Minibinder variants against the bacterial ATP synthase epsilon chain

The binder covered a surface of the bacterial ATP synthase epsilon chain made mostly of β-strands, where valines, a leucine, a proline and a phenylalanine lay among glutamates and arginines. The binder, a 68-residue minibinder, met this surface chiefly with its own strands.

Target sequence: MPEPICPTDGAEKKDLEVADNTITCRLVTPSEELLNEQVVYASVPAWDGLIGFQHGGSPLVSRLGLGKLRLDFPAEAGSGSREYLVEDGFVEMGQNELVILAERAVAAEAIVESEAKAELAEAEARIVPDDAPNKLEAVEQVTRAKERARLKLSMAQGSKSAGI

Starting binder sequence: MILMVFFELSKGTLYVIIKRNGDYYLVRYEPDGRLIVYFIYEDETAEIVLEAEVTSEEADETIEELLQ

The binder's first strand lay against target Val28, Pro30 and Leu101, while later strands covered Val61 and Phe90 and reached Glu92. A script chose the mutations, and each design was made from the best one so far, the incumbent. All structures were predicted, and every binding outcome was computed from them rather than measured.

1. The complex formed by the target and the binder bearing Ile17Leu and Glu44Leu was predicted to be looser than with the incumbent, the starting design. Binder Ile17, on strand 2, had rested against target Gly89 and Phe90, and Glu44, on strand 5, had sat near the like charge of target Asp48. The variant could not be placed reliably, so neither mutation could be singled out.

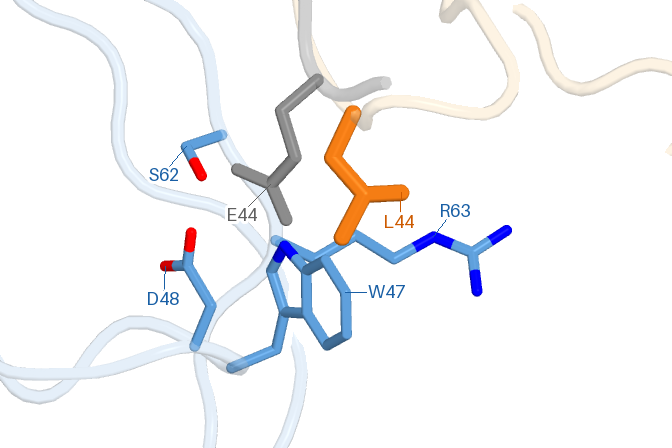
Glu44Leu, with the old side chain in gray, the new one in orange, and target Trp47, Asp48, Ser62 and Arg63 in blue. Throughout, dashed lines are the polar contacts of just the one model drawn; the description keeps to bonds found in a majority of the models.

2. Phe6Tyr with Tyr25Phe likely made the binder neither tighter nor looser than the incumbent, as modelled. On strand 1, Tyr6 kept the ring's contacts with target Val28, Thr29, Pro30, Leu101 and Ala102 and added a hydrogen bond to the Leu101 backbone. Binder position 25, on strand 3, had no lasting target contact with either side chain. The new bond may only have repaid the cost of taking a hydroxyl out of water.

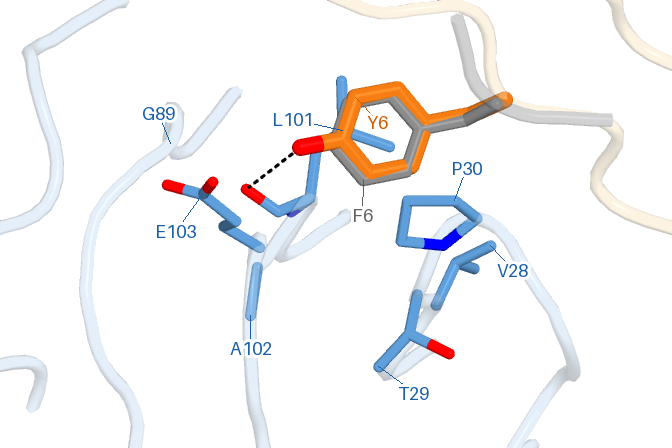
Phe6Tyr among target Val28, Thr29, Pro30, Leu101 and Ala102.

3. The predicted binding outcome for Ile17His, compared with the incumbent, was a wash. The histidine stayed against target Phe90, left Gly89 and formed a hydrogen bond to Glu103. Along the binder's first strand, Phe7 took over target Val28 and Thr29 from Phe6, and Met4 lost target Glu103. The gains and losses apparently balanced.

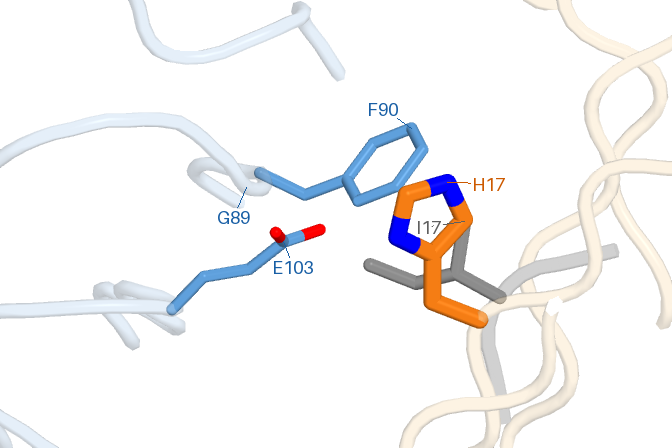
Ile17His with target Gly89, Phe90 and Glu103.

4. Taken alone, the Tyr38Arg variant was expected to bind about as tightly as the incumbent. Binder Tyr38, on strand 4, had lain against target Val61 and Glu92 and hydrogen-bonded to the latter. Arginine replaced these contacts with a salt bridge to Glu92, which suggested that the charge pair was worth roughly what the ring and its hydroxyl had supplied.

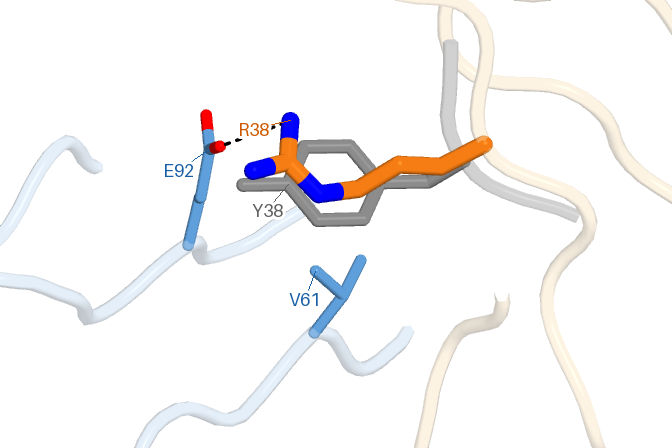
Tyr38Arg beside target Val61 and Glu92.

5. The modelled complex with the binder bearing Val5Ala was likely no different in tightness from the incumbent's. This strand 1 residue only grazed target Pro30, as valine or as alanine, so trimming it probably removed little from the interface. Elsewhere, binder Glu44 gained a salt bridge to target Arg63, with no net benefit.

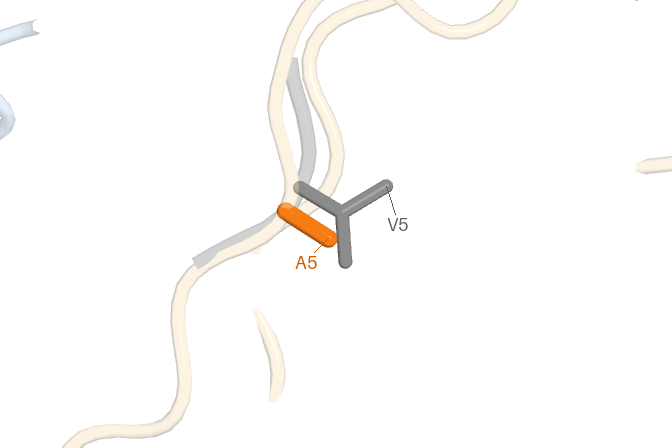
Val5Ala, with no target residue near enough to be drawn.

6. Ala46Leu was predicted to make the binder looser than the incumbent. Binder Ala46, on strand 5, had made only glancing contact with target Val61. Leucine offered more hydrophobic surface, but no dependable arrangement of the complex emerged, leaving no new contacts to explain the loss.

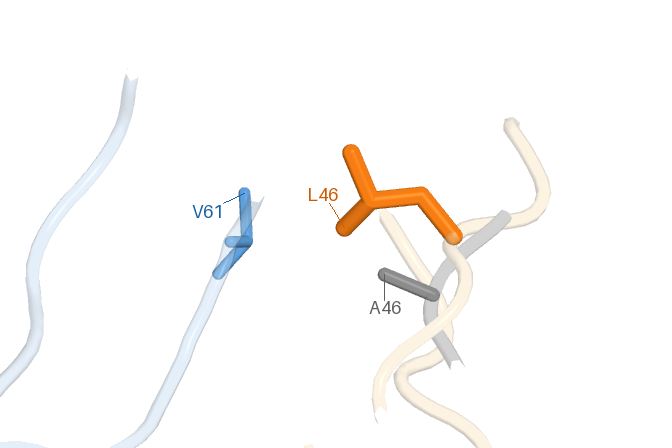
Ala46Leu next to target Val61.

7. The computed binding outcome for Arg28Lys, set against the incumbent, was a large gain. Binder Arg28, on strand 3, had formed a salt bridge with target Glu92 but also lay close to the positive charge of target Arg26. Lysine kept the bridge, settled against Glu92 and no longer crowded Arg26. Binder Tyr15 also gained a hydrogen bond to Glu92, and binder Glu8 reached target Val99 and drew clear of target Glu33. Lysine's compact charged group probably suited a site with both charges nearby better than arginine's broad one. This design became the incumbent.

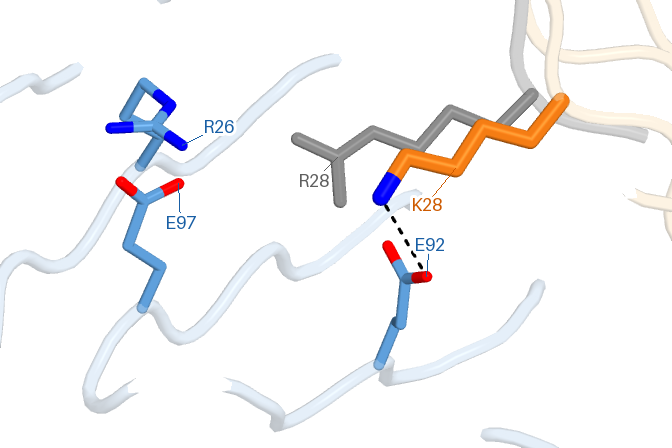
Arg28Lys with target Arg26, Glu92 and Glu97.

8. The variant with Lys28Asn and Glu44Leu was expected to bind far less tightly than the incumbent. Binder Lys28 had held the salt bridge to target Glu92, and Glu44 had hydrogen-bonded to target Trp47 and Ser62. The variant's placement was too uncertain to read. Neutral asparagine could not have formed that bridge, nor a leucine side chain those hydrogen bonds, so either mutation may have contributed.

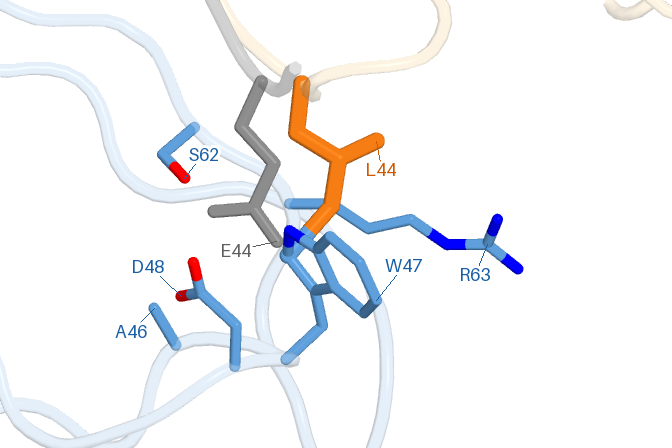
Glu44Leu near target Trp47, Asp48, Ser62 and Arg63.

9. The complex formed with the binder bearing Phe6Tyr was predicted to be looser than with the incumbent. Tyrosine touched the same target residues as phenylalanine, but without the hydrogen bond to Leu101 seen in design 2. Binder Glu8, Ile17 and Ile40 lost contact with target Val99, Gly89 and Val61, respectively. A hydroxyl on this largely nonpolar patch seemed tolerable with a partner and costly without one.

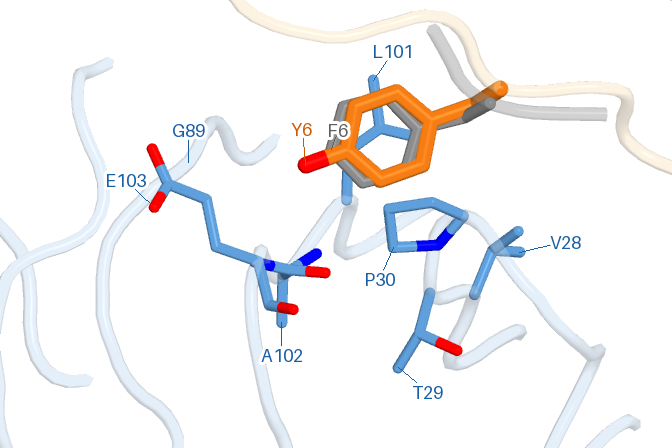
Phe6Tyr with target Val28, Pro30, Leu101 and Ala102.

10. Glu8Ile with Tyr38Phe likely made the binder much looser than the incumbent, as computed. Binder Glu8, on strand 1, had formed a salt bridge with target Arg26. Isoleucine lay instead against target Val28, Thr29, Pro30 and Leu101, while binder Phe6 left Val28 and Thr29 and reached Glu103, suggesting that the strand had slid. Binder Phe38 kept target Val61 but lacked the hydroxyl that had bonded to Glu92. Each mutation removed a polar link, and their effects could not be separated.

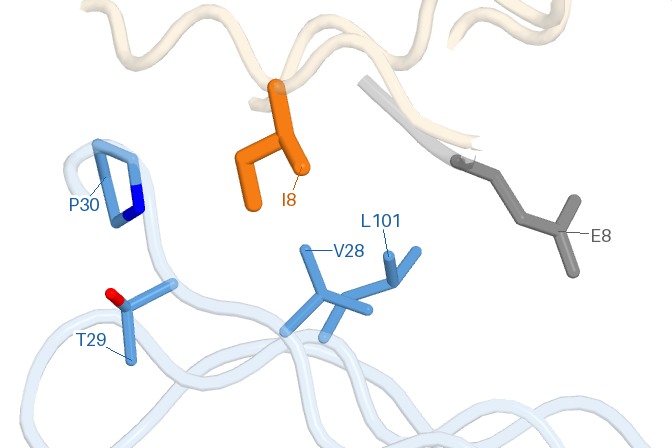
Glu8Ile, with the old binder laid onto the new pose, beside target Val28, Thr29, Pro30 and Leu101.

11. The predicted binding outcome for Leu26Phe with Ala46Pro, relative to the incumbent, was a loss. Binder Leu26, on strand 3, had only brushed target Val61 and Leu101, whereas phenylalanine pressed against both and against Phe90 and Glu92. Pro46 kept alanine's contact with Val61, but binder Leu9 lost its backbone hydrogen bond to target Glu33. The ring may have wedged the surfaces apart, or proline, lacking a backbone NH, may have disturbed strand 5.

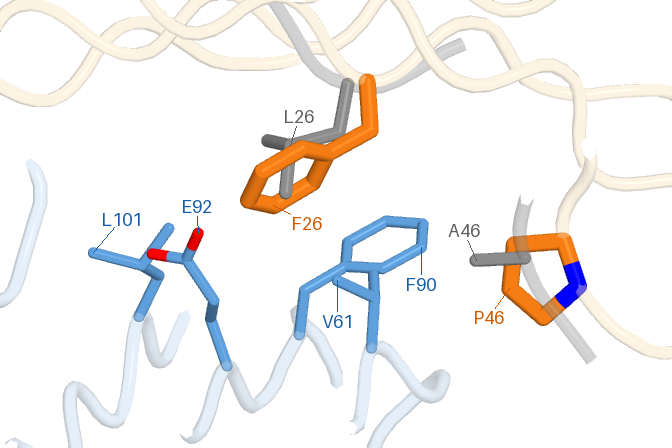
Leu26Phe and Ala46Pro with target Val61, Phe90, Glu92 and Leu101.

12. Taken alone, the Ala46Ile variant was expected to bind about as tightly as the incumbent. Isoleucine kept target Val61 and extended to Ser62 and Phe90, to no evident advantage. Because it was accommodated, size alone seemed unlikely to explain the result with leucine in design 6, although that mutation had been made in a different incumbent.

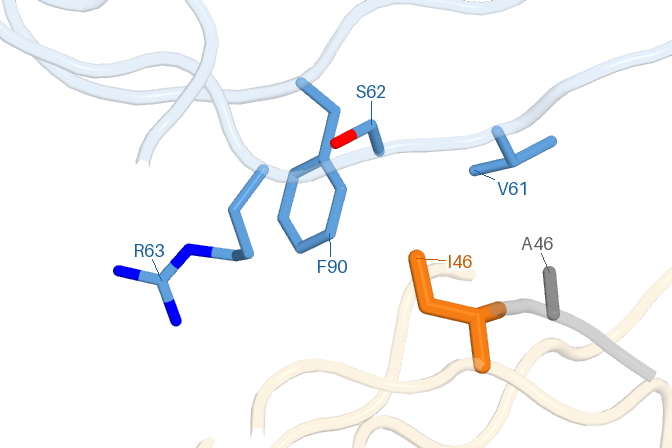
Ala46Ile beside target Val61, Ser62, Arg63 and Phe90.

13. The modelled complex with the binder bearing Tyr24Leu and Glu44Gly was likely tighter than with the incumbent. On strand 3, Leu24 covered target Arg63 and Phe90 as tyrosine had. Gly44 gave up the glutamate's contacts with target Trp47 but shed the repulsion from Asp48, and its backbone hydrogen-bonded to Ser62 and to the backbone of Arg63. Glycine may have let the chains approach more closely, though neither mutation was tested alone and contacts along binder strand 1 also shifted. Both were carried forward in the new incumbent.

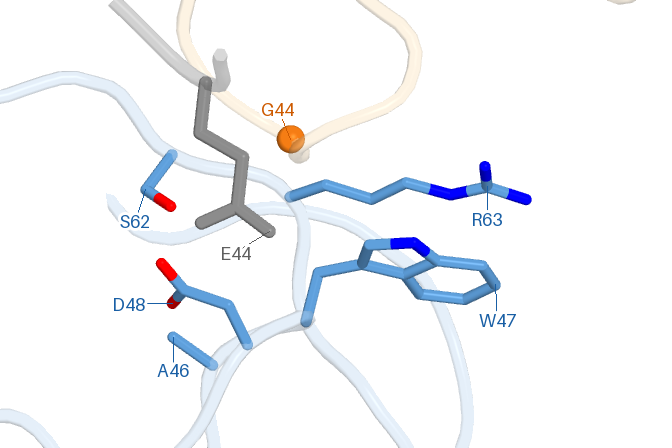
Glu44Gly near target Trp47, Asp48, Ser62 and Arg63.

14. Tyr15Met was predicted to make the binder looser than the incumbent. Binder Tyr15, on strand 2, had lain across target Glu92, Val99 and Leu101 and hydrogen-bonded to Glu92. Methionine retained only Leu101. This partly nonpolar, partly acidic spot appeared to suit a broad ring tipped with a hydrogen-bond donor, and methionine offered neither feature.

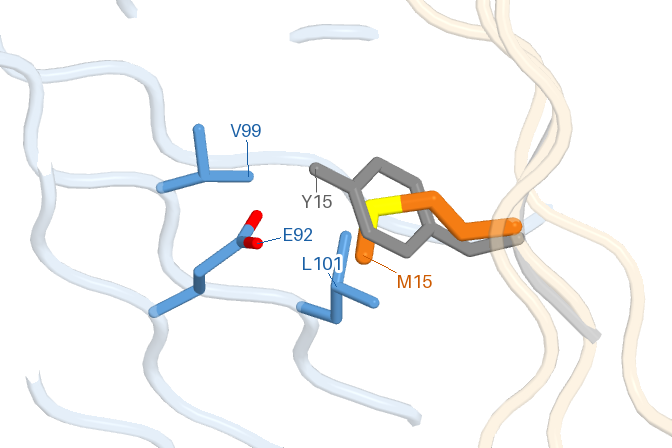
Tyr15Met with target Glu92, Val99 and Leu101.

15. The computed binding outcome for Leu9Val, with the incumbent as the point of comparison, was a wash. Binder Leu9, in the loop after strand 1, had touched target Arg26, Val28 and Val99, and the shorter valine reached only Arg26. The lost side-chain contacts had apparently contributed little.

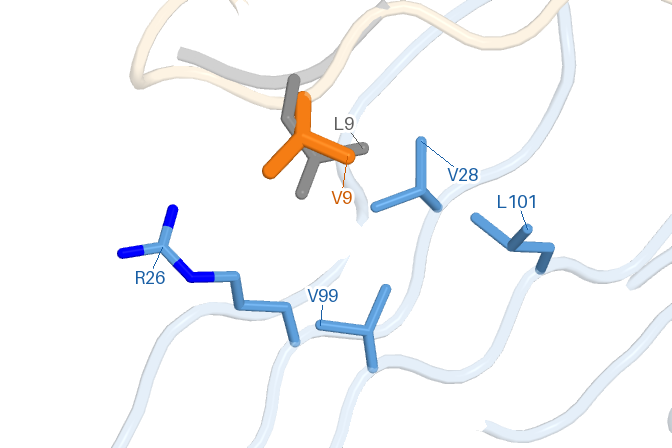
Leu9Val among target Arg26, Val28, Val99 and Leu101.

16. Taken alone, the Ile17Val variant was expected to bind more tightly than the incumbent. Valine, smaller by a methyl group, kept target Phe90 and released Gly89. In the binder's loop, Ser10 gained a backbone hydrogen bond to target Glu33, while Lys11 met target Arg26 and formed a salt bridge with Glu97. The benefit may have come from a small reseating of the binder that engaged this loop. This design became the incumbent.

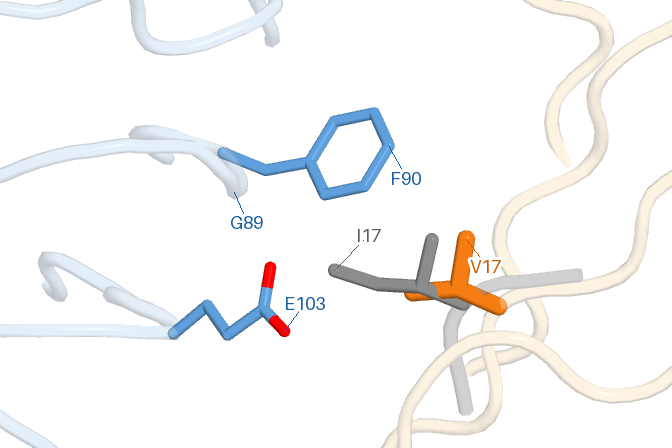
Ile17Val beside target Gly89, Phe90 and Glu103.

17. The complex formed with the binder bearing Met4Arg was predicted to be about as tight as the incumbent's. On strand 1, arginine kept methionine's contact with target Glu103 and added a salt bridge to it. Binder Ser10 and Tyr38 gained hydrogen bonds to target Asn36 and Glu92, respectively. The cost of removing water from these groups may have offset the new links, and the mutation was not kept.

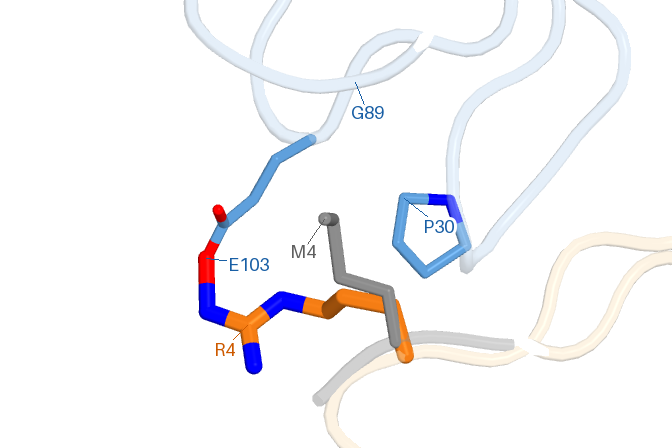
Met4Arg with target Pro30, Gly89 and Glu103.

The best design overall was design 16, which carried Ile17Val, Tyr24Leu, Arg28Lys and Glu44Gly. It ranked far above the start in predicted binding, and its interface was modelled with confidence.

Final binder sequence: MILMVFFELSKGTLYVVIKRNGDLYLVKYEPDGRLIVYFIYEDGTAEIVLEAEVTSEEADETIEELLQ

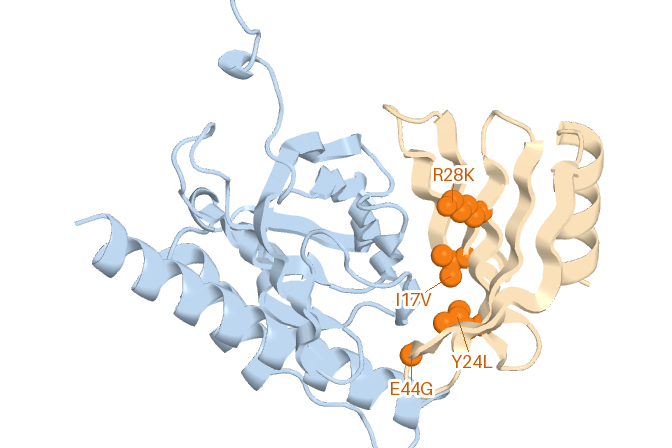
The whole final complex, with the target in pale blue, the binder in pale orange and the side chains that differ from the start as orange spheres.

The predictions favored a binder that covered the target's nonpolar patches and paired with the charges between them. The clearest preference was at target Glu92, served by lysine at binder position 28, clear of target Arg26, and by tyrosine at position 15. Binder Phe6 suited the patch around target Val28, Pro30 and Leu101. Modest aliphatic side chains, Val17 and Leu24, met target Phe90, and Gly44 offered its backbone to target Ser62 and Arg63, although Leu24 and Gly44 were supported only as a pair. Binder Glu8, bridged to target Arg26, and Tyr38, against target Val61, likewise had only joint support.

The predictions disfavored an unpartnered hydroxyl at binder position 6, methionine at 15 and leucine at 46. They also went against the paired mutations that removed the charge at 8 or 28, placed leucine at 44, or combined Phe26 with Pro46. Extra contacts at positions 4 and 46 brought no predicted gain, and every mutation that was kept made a side chain smaller, suggesting that fit and charge placement mattered more here than added bulk.